# Substitutions in a nanobody against a Puccinia HPt domain protein

The target, an HPt domain-containing protein from Puccinia graminis f. sp. tritici: MSSGIINSLIIAEIAQHGYDHLESVIRSYLSRSIPTIRELERLVETSEYERLAEEANFLKRIAASMGVTRVHVLSTSIAIQSKSNPLRHEHLQLVQQIRLLQRQNSRAEEELLHILSSRRRR

The starting nanobody (VHH): DVQLVESGGGLVHPGGSLRLSCAASGRTRYVRVMGWFRQAPGKDREFVAAINLRSGSSYYADSVQGRFTISRDNDKNSVYLQMNSLKPEDTAVYYCAALLTTTGTRDEIRYLYWGRGTQVTVSS

The predicted pose of the binder on its target:
């Protein structure tokens, strides 16, 4: 059923409201998640951890609602670690988690766009 | 969050030229590529040209290579499509689109923001 990247039950629920609705929700997720992850990358580089936690919490919420499971898990972890006032080695771990987060969201993008293309009326 | 407005469309005779403009506004700092697509009546929308906003690298469909030139003006958040040697088969609605990544520049479905389009008609 699920690939572990996208919760197929959530996608099916959204899709019951039609292709235009599914497309709108997916495009909304991508248009918000991609800039948010770029902002996380910038904020960790400048050690702005309070803002990092805020942006990670935002990503957590939209990933949960879209069923983007790995992004949801990683953004939750990043938000928690950011609030702990990280030391140098914890900072490096945050950098690595944000890199992994970007890769997982890119995989989610591919899967979400595939869903759109496979369901498009011809 | 990104709004795209095309202009410069119109009616032109075969062999003529037109210059299309696309102005971007809103959260433009995340846009990596801007491109042009077109849709002729009864046909699927097709890739025309794209430009990487940082590097200036440009990409063209085979059908327009050598006739069309895409360019950018980052200070005005705008891209332009200079269309020369126009043919009746270039008749279409031309859409500006924005891509947040640098991969899949020819792939319509990856473009997240779209303008309303501008009509180009090439007719005798």
């Amino acid at each position: 059923m699920s690939s572990g990247i996208i919760n197929s039950l959530i996608i099916a629920e959204i899709a019951q409201h039609g292709y235009d609705h599914l497309e709108s929700v997916i495009r909304s997720y991508l248009s918000r998640s991609i800039p948010t992850i770029r902002e996380l990358e910038r904020l960790v580089e400048t050690s702005e951890y309070e803002r990092l936690a805020e942006e990670a919490n935002f990503l957590k919420r939209i990933a949960a609602s879209m069923g983007v499971t790995r992004v949801h898990v990683l953004s939750t972890s990043i938000a928690i670690q950011s609030k702990s006032n990280p030391l140098r080695h914890e900072h490096l771990q945050l950098v690595q988690q944000i890199r992994l987060l970007q890769r997982q969201n890119s995989r989610a993008e591919e899967e979400l766009l595939h869903i759109l293309s496979s369901r498009r009326r011809r | 969050d990104v709004q795209l407005v095309e202009s410069g469309g119109g009616l032109v005779h075969p062999g003529g030229s037109l210059r299309l403009s696309c102005a971007a506004s809103g959260r433009t700092r995340y846009v990596r590529v801007m491109g042009w697509f077109r849709q002729a009546p009864g046909k699927d929308r097709e890739f025309v040209a794209a430009i990487n906003l940082r590097s200036g690298s440009s990409y063209y469909a085979d059908s327009v290579q050598g006739r069309f030139t895409i360019s950018r003006d980052n200070d005005k958040n705008s891209v332009y499509l200079q269309m020369n040697s126009l043919k009746p088969e270039d008749t279409a609605v031309y859409y500006c689109a924005a891509l947040l990544t640098t991969t899949g520049t020819r792939d319509e479905i990856r473009y997240l923001y779209w303008g309303r389009g501008t009509q180009v008609t090439v007719s005798s």

The site is largely helical. Binder Y30 and L100 sit against a patch formed by target I34, P35 and R38, while binder residues 109–113 in CDR3 reach from target R27, L30 and S31 across to E109, E110, L113, L116 and S117. Numbering is sequential along each chain, with no antibody scheme.

Nothing here is measured: structures and binding effects are all computational predictions. Each trial modifies the parent, meaning the best design so far.

## Trial 1: Y30→F and R110→I

In CDR1, Y30 rests on target P35 and R38. In CDR3, R110 forms salt bridges with target E109 and E110 and touches L113. The prediction is a regression from the parent, with no reliable pose. Losing the salt bridges is a plausible cause, though neither substitution is isolated.

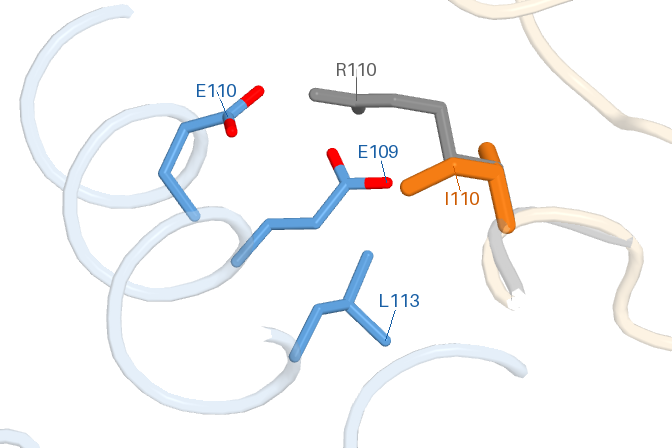
R110→I overlaid on the parent's pose, with the old side chain gray, the new one orange and target E109, E110 and L113 blue. Only one of the repeated predictions is pictured each time, with dashes for its possible hydrogen bonds; some don't hold up in repeat predictions, and the text doesn't count them.

## Trial 2: Y30→R and I109→L

Y30 lies against target P35 and R38, and I109 in CDR3 against L116 and S117. What this pair produces is weaker predicted binding. The pose is uncertain, but the new arginine may be repelled by target R38.

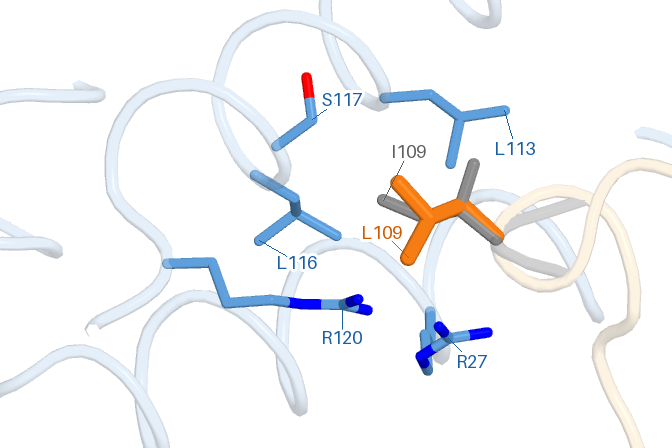
I109→L overlaid on the parent's pose, near target L113, L116 and S117.

## Trial 3: Y30→K

Lysine alone replaces the ring beside target P35 and R38. The variant shows a predicted affinity loss and cannot be placed reliably. It probably gives up ring packing while adding positive charge next to an arginine.

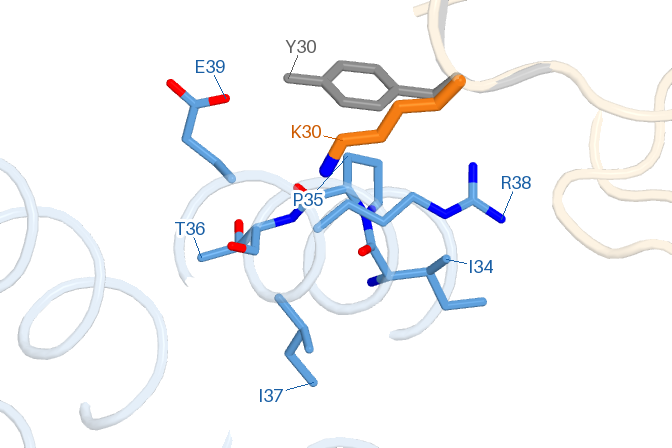
Y30→K overlaid on the parent's pose, near target P35, R38 and E39.

## Trial 4: R32→N

Binder R32 in CDR1 touches target R38 despite their shared charge. Asparagine is computed to be a step back from the parent. No dependable pose emerges to explain why, although lost packing might outweigh any relief from repulsion.

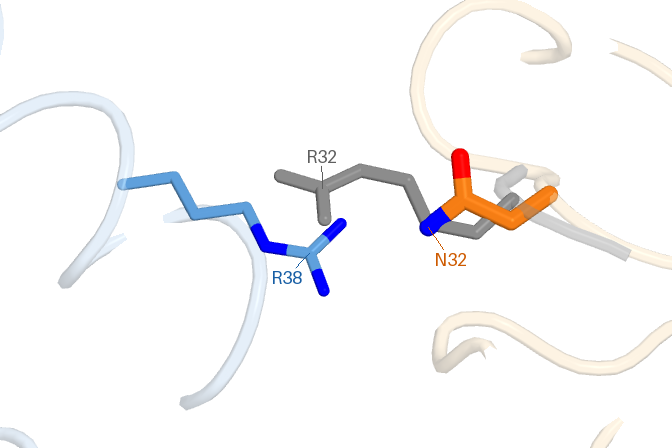
R32→N beside target R38.

## Trial 5: L99→A

L99 in CDR3 has no consistent contact with the target. Shortening it produces tighter predicted binding, so A99 is carried forward. Alanine makes no consistent contact either, leaving the gain unexplained by the interface. An effect on loop shape is possible.

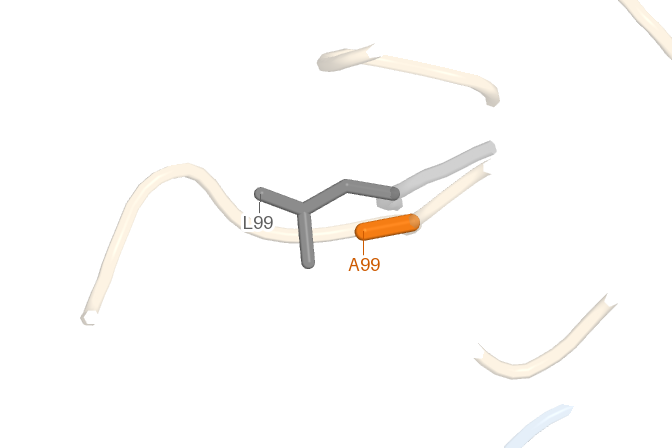
L99→A, with no target residue close enough to draw.

## Trial 6: T101→R and E108→D

Both sit in CDR3, where T101 grazes target I34, R38 and E109, and E108 just reaches R120. This variant gives a large predicted affinity gain and becomes the parent.

R101 lies against target I34 and forms a salt bridge with E109, despite having R38 nearby. D108 pairs with target R120. Turning marginal contacts into charge pairs probably explains the gain, but the credit cannot be divided.

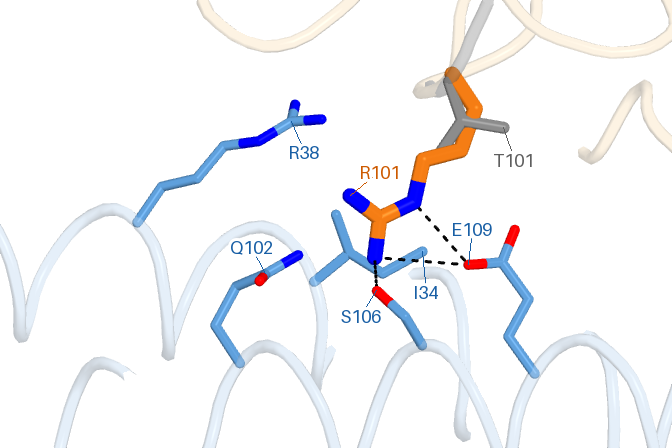
T101→R among target I34, R38, S106 and E109.

## Trial 7: Y30→R

In this parent, Y30 hydrogen-bonds to target E39 as well as contacting P35 and R38. Arginine is a large predicted regression, without a trustworthy pose. As with lysine, positive charge seems poorly suited to a spot beside target R38.

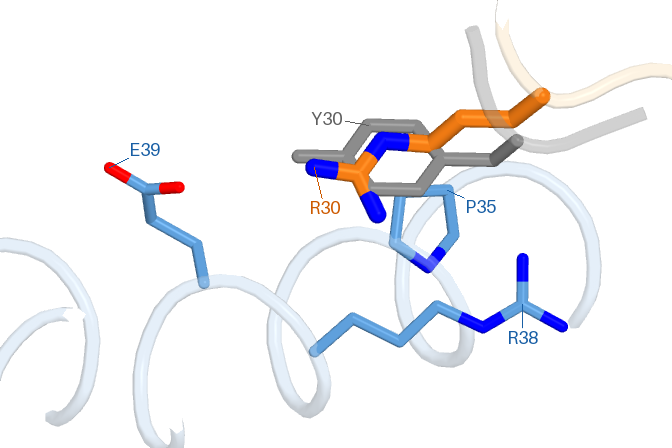
Y30→R near target P35, R38 and E39.

## Trial 8: I109→D and L112→I

I109 touches target L116 and has a backbone hydrogen bond with target R27, while L112 covers L30 and S31. These substitutions produce much weaker predicted binding and no settled pose. Aspartate probably suits a leucine neighbour poorly, and isoleucine's branching near the backbone may spoil the fit at 112.

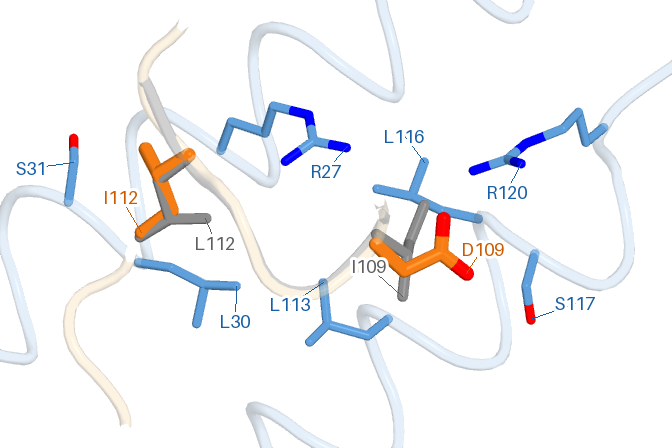
L112→I and I109→D overlaid on the parent's pose, near target R27, L30, S31 and L116.

## Trial 9: R32→Q and R101→H

Both binder arginines lie near target R38, and R101 also engages I34 and E109. Predicted affinity falls sharply. Q32 only brushes target R38, while H101 hydrogen-bonds to R38 and E109. Those bonds apparently cannot replace the longer arginine's salt bridge and packing, though Q32 may share the blame.

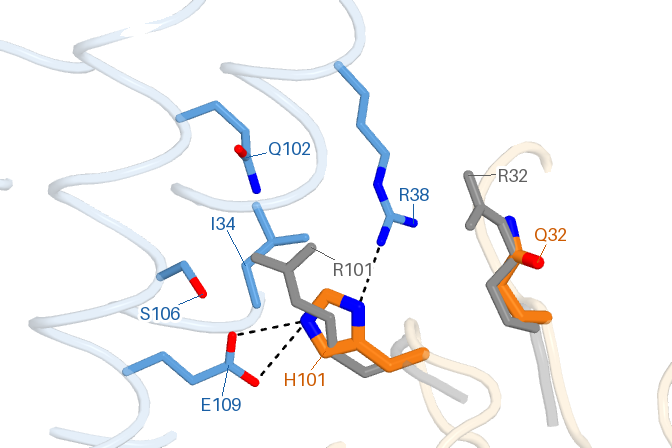
R101→H and R32→Q near target I34, R38 and E109.

## Trial 10: R32→S, L100→I and R101→K

Binder R32 neighbours target R38, L100 in CDR3 covers S31, I34 and P35, and R101 pairs with E109. The modelled result is far behind the parent, and its pose is unresolved. Isoleucine and lysine preserve general chemistry, so shape may matter, but removing R32 could also be responsible.

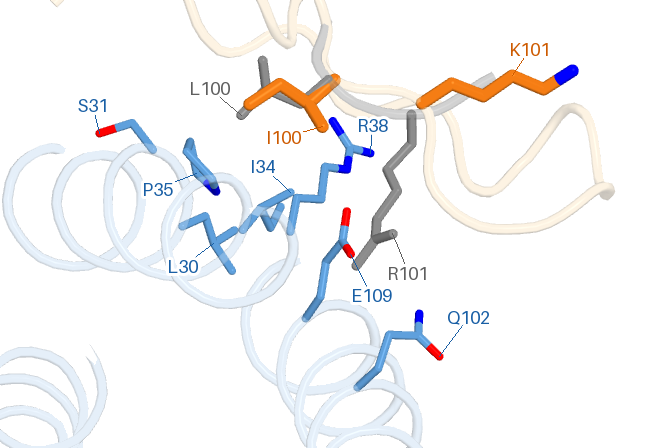
R101→K and L100→I overlaid on the parent's pose, near target I34, P35, R38 and E109.

## Trial 11: R32→F, R110→L and Y111→H

Binder R32 sits near target R38, R110 engages E110 and L113, and Y111 has a backbone hydrogen bond with target R27. What comes out is much weaker computed binding, with no reliable placement. Leucine cannot keep the salt bridge to target E110, which is one likely cost.

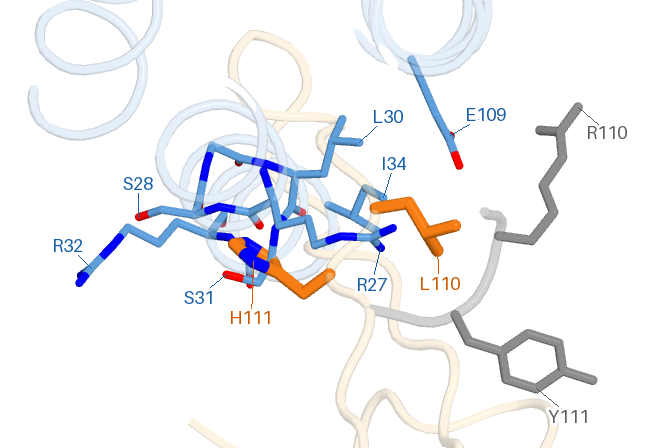
R110→L and Y111→H overlaid on the parent's pose, near target R27, L30, S31 and E109.

## Trial 12: R29→E, R101→W and R110→K

R29 in CDR1 lies near target R42, while R101 and R110 pair with target E109 and E110 respectively. The variant suffers a large predicted affinity loss. Its contacts are uncertain, but bulky, neutral tryptophan cannot form a salt bridge, and this may mask any benefit from E29.

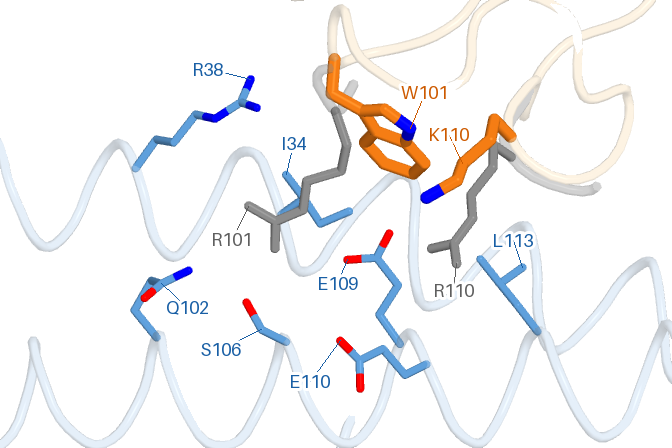
R101→W and R110→K near target I34, E109, E110 and L113.

## Trial 13: Y111→G, L112→F and Y113→L

Y111 bonds through the backbone with target R27, L112 touches L30 and S31, and Y113 rests on S31. The prediction is a major regression from the parent, with no clear pose. Glycine may loosen this CDR3 stretch, and its reshaped neighbours may fit the helix less well.

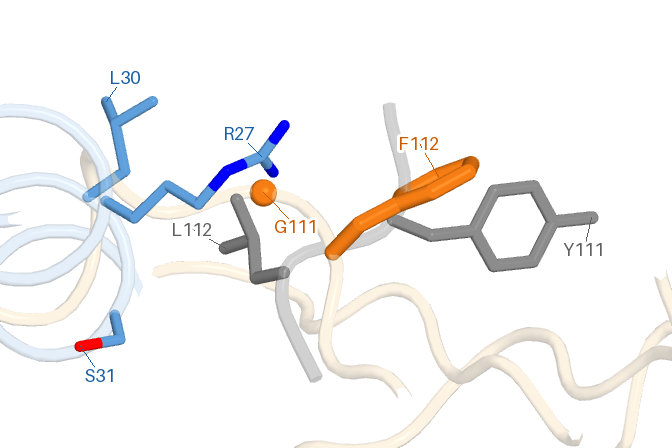
L112→F and Y111→G overlaid on the parent's pose, near target R27, L30 and S31.

## Trial 14: Y30→E, R54→N and T105→V

Y30 contacts target P35, R38 and E39, whereas R54 in CDR2 and T105 in CDR3 have no persistent target contact. Together the substitutions produce tighter predicted binding, and all three enter the parent.

E30 retains the contact with target P35 and the backbone hydrogen bond to R38, and adds salt bridges with R38 and R42. N54 and V105 still lack steady contacts. Charge matching at position 30 is the likeliest explanation, although it is not tested alone.

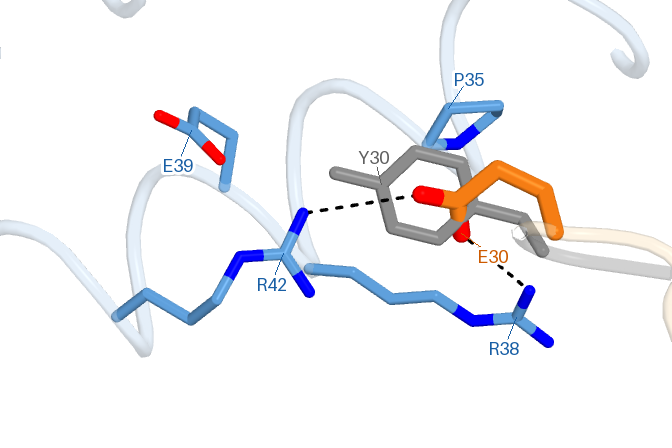
Y30→E near target P35, R38, E39 and R42.

## Trial 15: L100→D

L100 sits on target I34 and P35, with a backbone hydrogen bond to R38. Predicted affinity drops steeply, and no convincing pose remains. Even with target R38 nearby, putting a carboxylate against this nonpolar patch probably costs both packing and hydration.

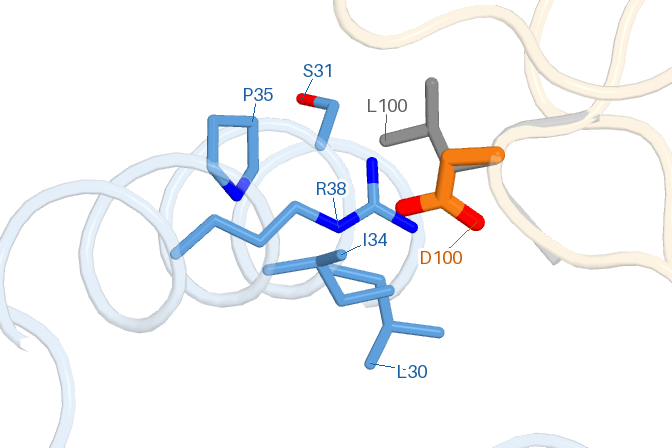
L100→D overlaid on the parent's pose, near target I34, P35 and R38.

## Trial 16: E30→Y and D108→E

E30 pairs with target R38 and R42, and D108 with R120. Restoring both starting residues is a large predicted regression from the parent. Y30 lies on target P35 and R38 and hydrogen-bonds to E39, but has no salt bridges. E108 still pairs with target R120, which suggests, without proving, that position 30 accounts for more of the loss.

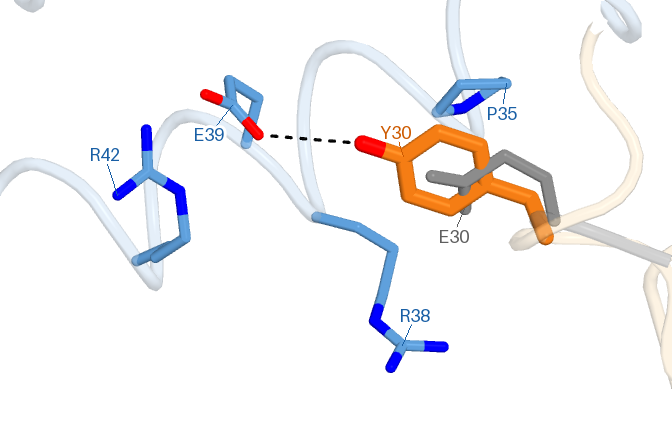
E30→Y near target P35, R38, E39 and R42.

## The resulting design

The best design overall comes from trial 14: DVQLVESGGGLVHPGGSLRLSCAASGRTREVRVMGWFRQAPGKDREFVAAINLNSGSSYYADSVQGRFTISRDNDKNSVYLQMNSLKPEDTAVYYCAAALRTTGVRDDIRYLYWGRGTQVTVSS

It carries Y30→E, R54→N, L99→A, T101→R, T105→V and E108→D. Its predicted binding is far better than that of the starting design, with moderate confidence in the modelled interface.

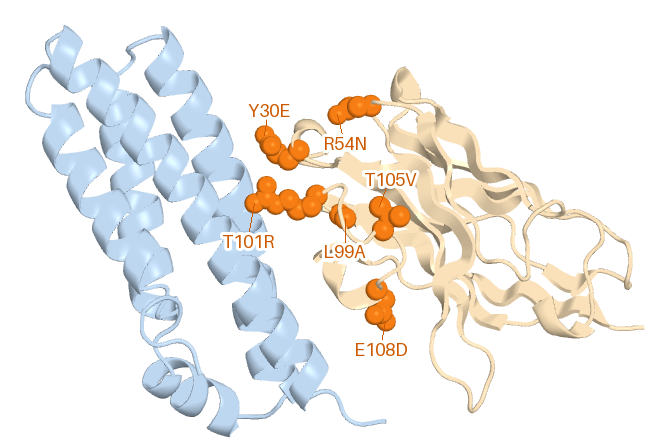
The whole final complex, with the target pale blue, the binder pale orange and side chains that differ from the start as orange spheres.

## What this target wants from a binder

The predictions favor complementary charges around nonpolar packing. That means glutamate at binder position 30 facing target R38 and R42, aspartate at 108 facing R120, and arginines at 101 and 110 facing E109 and E110. For packing, they favor keeping binder L100 on target I34 and P35, I109 on L116, L112 on L30 and S31, and Y113 on S31. Backbone hydrogen bonds with target R27 and R38 accompany these contacts, and alanine is preferred to leucine at binder position 99.

The predictions argue against positive charge at binder position 30 and aspartate at 100. Every variant that replaces binder R32 also fares worse, so a nearby like charge is not sufficient reason to remove a residue. The same holds for variants replacing R101 or any of residues 109–113, even conservatively. Those positions and 108 change only in combinations, however, so their individual preferences remain inferences.